Designing a minibinder against a DUF1499 domain-containing protein

A phenylalanine stands out on this DUF1499 domain-containing protein, set in a short loop just after a lysine and a leucine. Another phenylalanine follows on the adjoining strand, and nearby a second loop runs through glycine, histidine, serine and leucine into a helix. The site thus offers a mixture of greasy side chains and polar backbone groups.

The target sequence: MVFWWLAQRSSTARPTLGLKYGWLLPCPDSPNCVSSHANPNDKTHYLPPIAFTDEPEKVWERLQKLLKSFPDATIVESKNNYLRAEFRSKLFGFVDDVEFLLDRDDKVIHFRSASRVGHSDLGANRKRIEMIRATLSQSDDF

The starting design, a helical minibinder of 65 residues: DPDEINLEDPDAPFQKIEDEAEGMTPDEAIDRYEALAEKAEEAGVPEDFLEDYYAFIEQGEEALQ

Every complex described here was a model, and every binding outcome was a prediction drawn from such models, with nothing measured. The starting design had no dependable placement on the target. Each variant was built from, and compared with, the best design up to that point, called the parent sequence.

1. Q59→D and L64→K, both in the binder's third helix, were predicted to diminish binding. Neither the starting design nor the variant settled into a reliable pose, so there were no contacts to explain the difference. Both replacements introduced charge, but their effects could not be separated. The starting design remained the parent sequence.

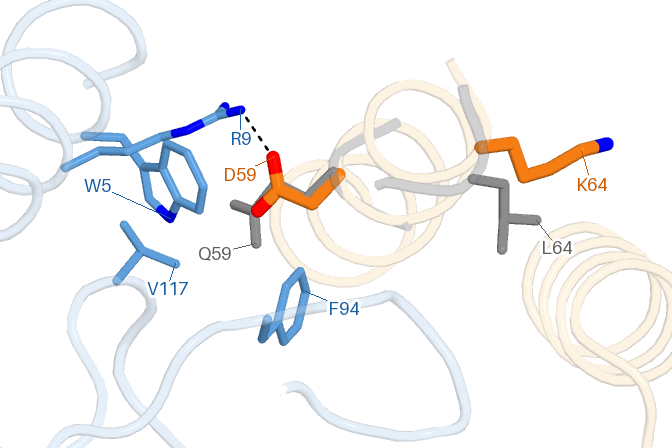
Q59→D and L64→K near target W5, R9, F94 and V117, with the old binder laid onto the new pose, old side chains in gray, new ones in orange and target residues in blue. Throughout, dashed lines are the polar contacts of just the one model drawn; the discussion ignores those that don't recur across predictions.

2. D19→F, in the first helix, also diminished predicted binding. A small acidic side chain gave way to a large aromatic one, yet the binder's position stayed uncertain and the models offered no structural reason for the decline. The replacement was dropped.

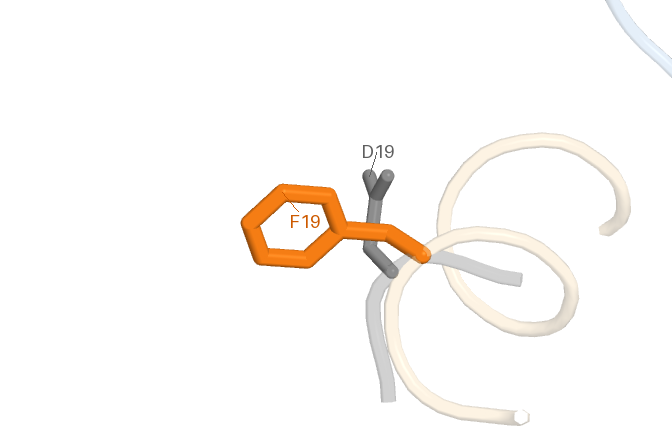
D19→F with the old binder laid onto the new pose, where no target residue was close enough to draw.

3. D11→N, earlier in the same helix, was predicted to boost binding. The binder now had a well-defined pose, in which N11 rested against target L122 and hydrogen-bonded to its backbone. Asparagine is about the size of aspartate, but it is neutral and can donate a hydrogen bond as well as accept one. That plausibly made it a better neighbor for a hydrophobic side chain and its backbone. This variant became the parent sequence.

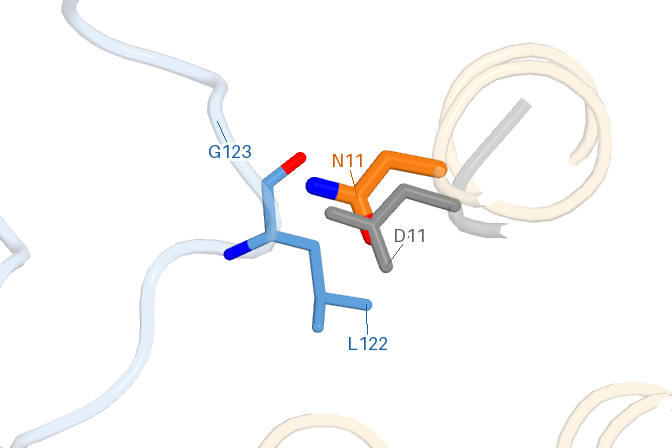
D11→N beside target L122 and G123.

4. Q15→G, D52→T and Q65→L together were predicted to diminish binding sharply. In the parent sequence, binder Q15 hydrogen-bonded to the backbone of target L122 and lay against target K127. Binder D52, in the third helix, touched target S120 and bonded to it through a backbone hydrogen bond, while the terminal Q65 had no lasting contact. The variant lost its defined pose. Glycine removed the glutamine side chain and tends to loosen helices, making it a reasonable suspect, though the blame could not be assigned. None of the replacements was kept.

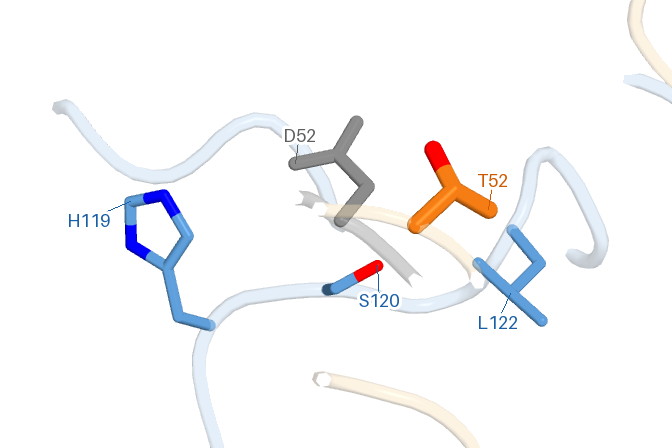
D52→T near target H119, S120 and L122, with the variant laid onto the earlier design's pose.

5. With E18→L and A29→F, predicted binding fell steeply. Binder E18, in the first helix, had hydrogen-bonded to the backbone of target K90 and leaned on target L91, which binder A29 also touched from the second helix. After the change, the model could no longer place the binder reliably. A leucine side chain cannot hydrogen-bond, and phenylalanine may have needed more room than the alanine left. Either could have mattered, and both were discarded.

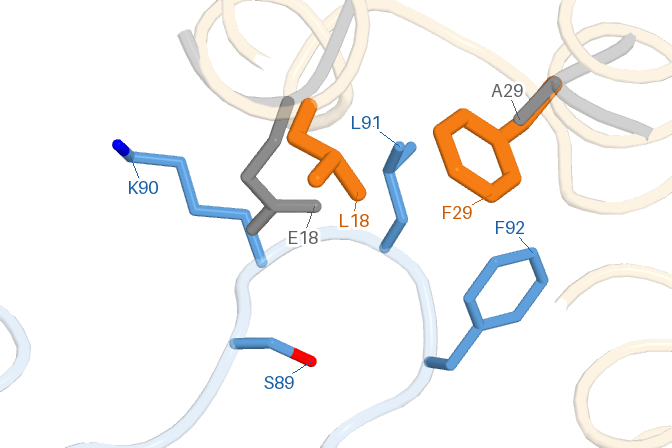
E18→L and A29→F near target S89, K90, L91 and F92, with the variant laid onto the earlier design's pose.

6. A21→H, M24→V and Q59→Y were predicted to diminish binding greatly. A21 and M24 sat in the binder loop between the first two helices, where both met target L91 and A21 also met target K90. Binder Q59 had lain against target F94 and G118 while hydrogen-bonding to the backbone of H119 and S120. No trustworthy pose survived. The variant disturbed the contacts with both target loops at once, so the cause stayed unresolved and the parent sequence stood.

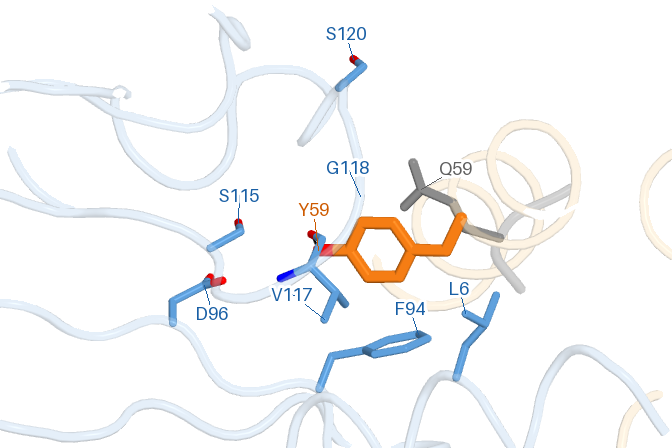
Q59→Y among target L6, F94, D96, S115, V117, G118 and S120.

7. M24→I on its own gave a predicted boost in binding. Methionine had rested firmly against target L91, whereas isoleucine only grazed it, so the contacts did not explain the gain. A shorter, branched side chain may have suited the binder's own loop, but that was conjecture. I24 joined N11 in the parent sequence.

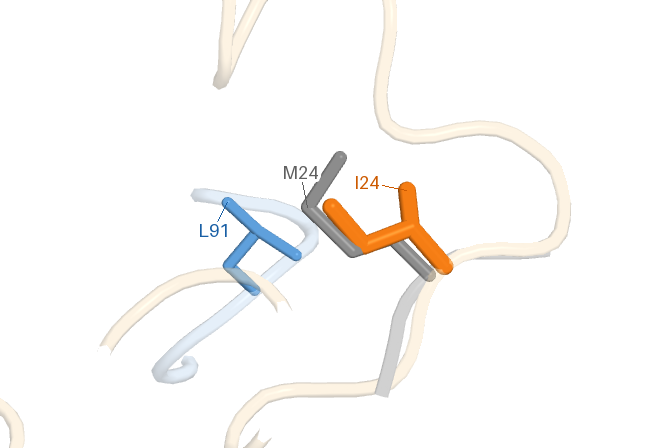
M24→I next to target L91.

8. Q59→M was predicted to diminish binding. Methionine preserved the contacts with target F94 and G118 but could not reproduce glutamine's hydrogen bonds to the backbone of target H119 and S120. Target S120 also lost its backbone hydrogen bond with binder D52 and its contact with binder F56. Because the two side chains are similar in length, the comparison suggested that the amide tip of Q59 helped hold the third helix against this loop. Glutamine stayed.

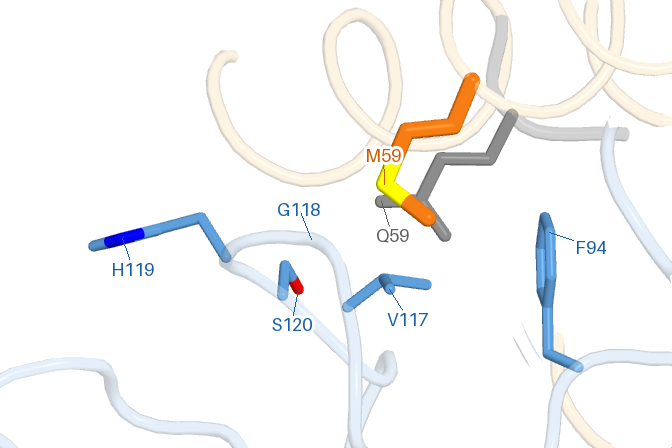
Q59→M beside target F94, V117, G118, H119 and S120.

9. N11→W, Q59→N and G60→W brought a large drop in predicted binding. Binder N11 had been touching target L122, Q59 had been bonding to the target backbone at H119 and S120, and G60 had just brushed target F92 and F94. The variant had no dependable pose. Asparagine kept the amide at position 59 but shortened its reach, and each tryptophan put a bulky ring where a small residue had been. Any of these might have been responsible, and all were set aside.

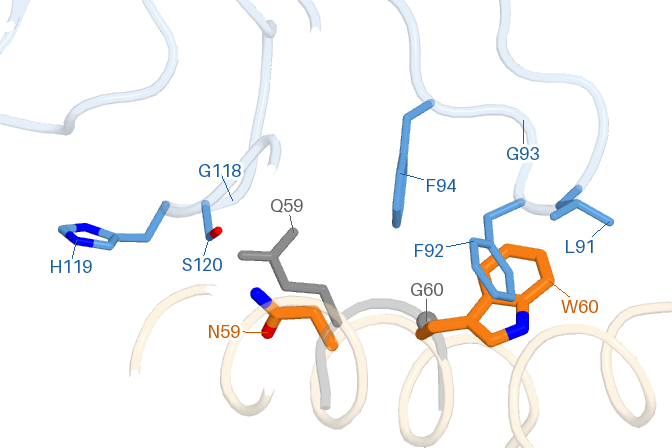
Q59→N and G60→W near target L91, F92, G93, F94, G118, H119 and S120, with the variant laid onto the earlier design's pose.

10. G60→H alone was predicted to diminish binding substantially. Histidine made fuller contact with target F92 and F94 than glycine had, but binder Y33 came away from target L91, and binder Q59 from target F94 and G118. The added side chain seemed to act as a wedge, gaining contact locally while displacing its neighbors. Glycine was retained, its apparent value being the space it left for the target's aromatic rings.

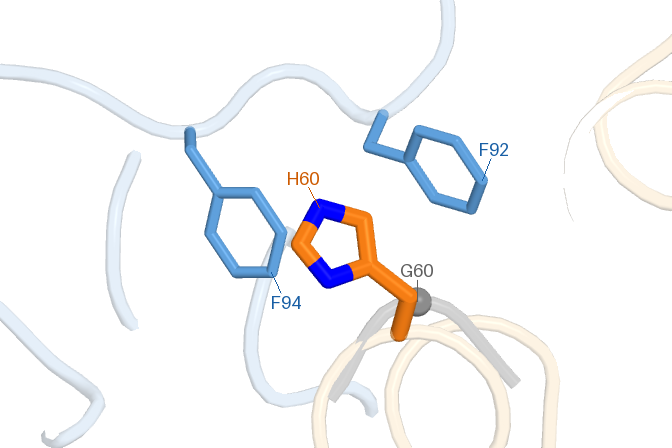
G60→H against target F92 and F94.

11. For N11→L, the prediction was greatly diminished binding. Both residues touched target L122, and in this parent sequence N11 showed no hydrogen bond to lose, so the contacts did not account for the decline. Taken with the aspartate and tryptophan results, it hinted that a small, neutral, polar side chain suited this position. Pairing leucine with leucine was not enough, and N11 remained.

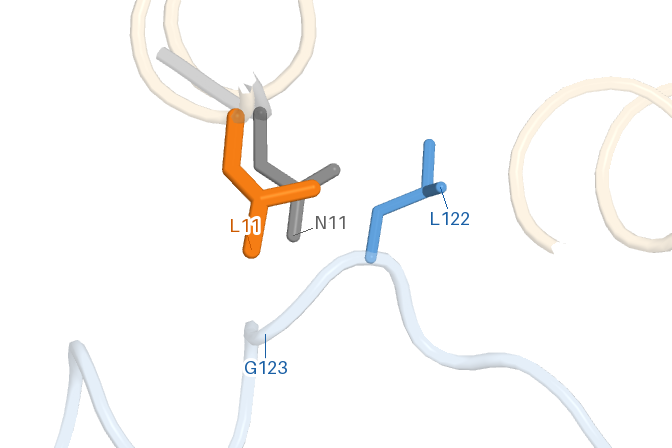
N11→L beside target L122 and G123.

12. F14→K, E62→N and A63→V were predicted to diminish binding severely. Binder F14 had pressed against target L122 from the first helix. Near the end of the third helix, binder E62 had touched target L6 and binder A63 had touched target F94. The variant could not be positioned with confidence. Trading an aromatic ring for a charge beside L122 was a plausible cause, although valine's poorer fit to helices could also have contributed. The parent sequence was unchanged.

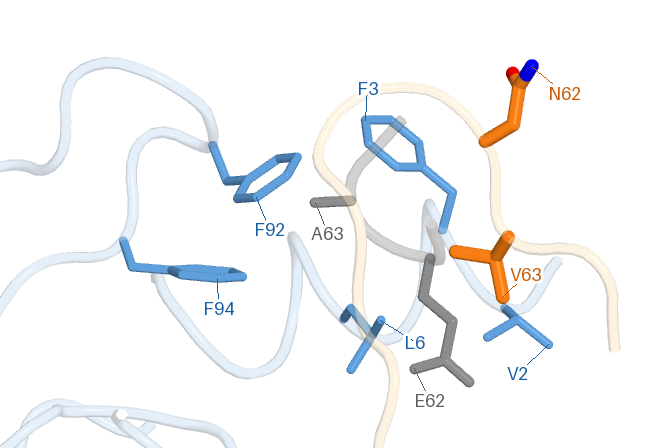
A63→V and E62→N near target V2, F3, L6, F92 and F94, with the variant laid onto the earlier design's pose.

13. I24→M and A29→G together boosted predicted binding. The restored methionine again lay against target L91, while glycine made only glancing contact where alanine had rested. Binder E18 traded its packing against L91 for a hydrogen bond to that residue's backbone and gained contact with target S89. This sequence differed from variant 3 only by G29 and surpassed a parent sequence that had already beaten that variant, so glycine appeared helpful when M24 was present. It may have given the target loop room to settle. Both replacements were carried forward.

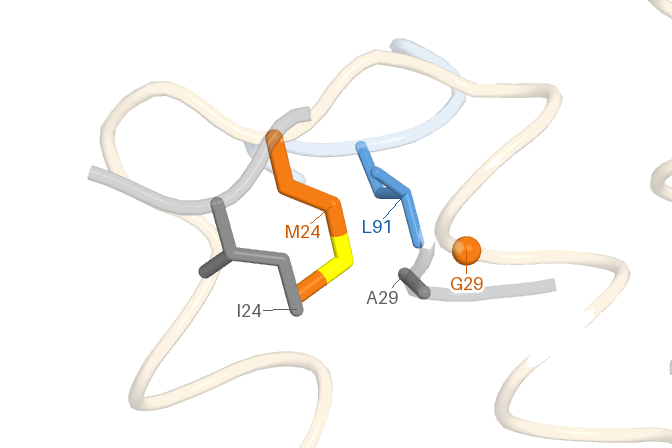
I24→M and A29→G around target L91.

14. G60→D was predicted to diminish binding by a wide margin. Glycine had lightly touched target F92 and F94, and with aspartate the pose became unreliable. A negative charge is a poor partner for those hydrophobic rings. Since tryptophan and histidine had also accompanied steep declines, the simplest shared explanation was a shortage of space. G60 was kept.

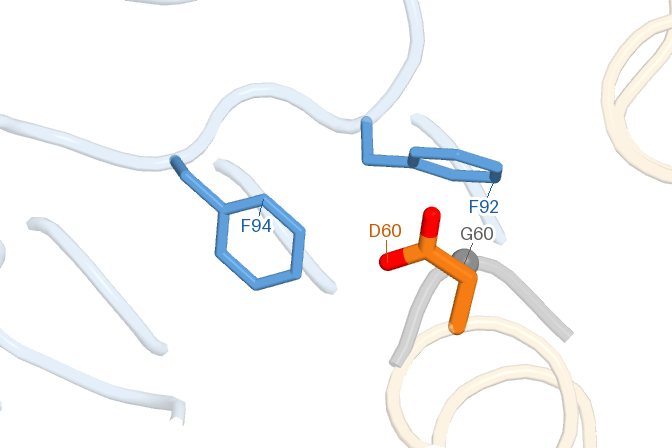
G60→D next to target F92 and F94.

15. P26→A and Y33→L, both in the second helix, greatly diminished predicted binding. Binder P26 had rested on target F92, whereas alanine made no consistent contact. Leucine at position 33 still reached target L91 and F92, as tyrosine had, but perhaps covered them less well than a broad aromatic ring. The pair did not reveal which change mattered more, and it was not adopted.

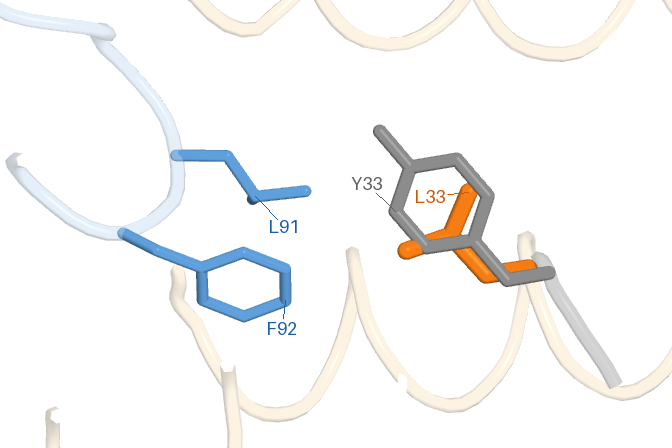
Y33→L against target L91 and F92.

16. P26→A, L36→A and D52→Q were predicted to diminish binding heavily. Binder A26 only skimmed target L91 and F92. Position 36 had no steady contact with the target before or after, though shrinking it could have affected the binder's own packing. Binder Q52 still touched target S120, with a different hydrogen bond replacing the backbone one. Meanwhile, binder F56 lost contact with S120, and binder E18 lost its bond to the backbone of target L91. The interface had shifted at both loops, with no single replacement clearly responsible, and the parent sequence was retained.

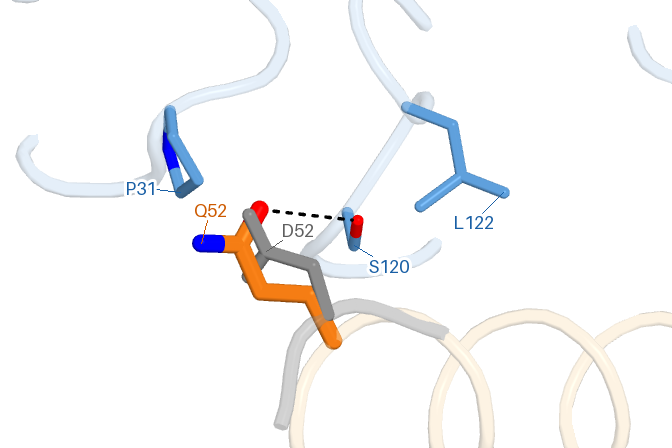
D52→Q near target P31, S120 and L122.

17. P26→A, E62→I and A63→M were predicted to boost binding. In this parent sequence, binder A63 touched target L6; the longer methionine lay against target F94, and binder Q59 gained contact with target V117. Position 62 had no persistent contact as either residue, and A26 gave up proline's hold on target F92 for a light touch on L91. Backbone hydrogen bonds were lost between binder N11 and target L122, binder E18 and target L91, and binder D52 and target S120. Better hydrophobic packing around F94 may have outweighed those losses, but no replacement was tested alone. The result did show that A26 could be tolerated, which shifted suspicion toward its companions in variants 15 and 16. All three replacements were kept.

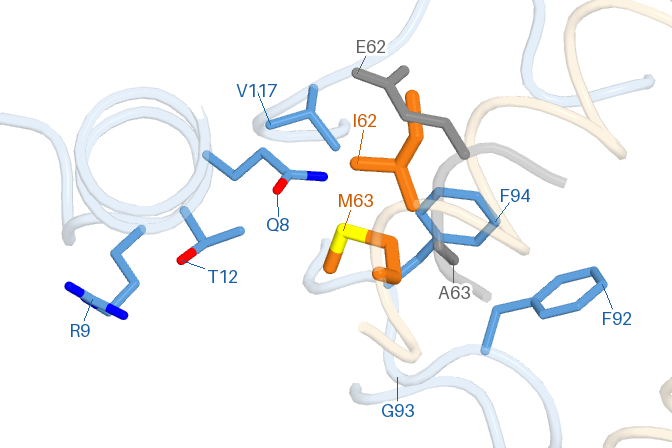
A63→M and E62→I with target Q8, R9, T12, F92, G93, F94 and V117.

Variant 17 was the best design overall, with a confidently modeled interface and far better predicted binding than the start. It carried D11→N, P26→A, A29→G, E62→I and A63→M.

The final sequence: DPDEINLEDPNAPFQKIEDEAEGMTADEGIDRYEALAEKAEEAGVPEDFLEDYYAFIEQGEIMLQ

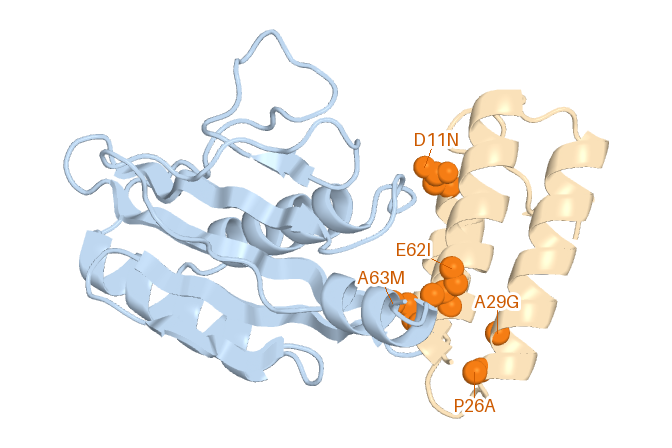
The whole final complex, with the target in pale blue, the binder in pale orange and the side chains that differed from the start as orange spheres.

The predictions favored a binder that covered the target's L91, F92, F94 and L122 with hydrophobic side chains. In the final model, binder A21, M24 and Y33 met L91; I30, Y33, F56 and L64 gathered around F92; and F56, Q59 and M63 lay against F94. Target L122 was held by the binder's aromatic F14, Y53 and F56, together with N11. Several of these residues were never varied, or were varied only in groups, so their support came mainly from the modeled structure.

Around that core, the models favored well-placed polar groups. Binder Q15 hydrogen-bonded to the backbone of target L122, and binder E18 to that of target K90. Binder D19 formed a salt bridge with target K127, and binder D52 sat against target S120. The clearest preferences were for a small neutral amide at binder position 11, glutamine over methionine at 59, and glycine at 60, with glycine at 29 also favored alongside M24. The predictions argued against aspartate or leucine at 11, against removing the polar tip at 59, and against filling the space beside target F92 and F94 with a bulky or charged residue at 60.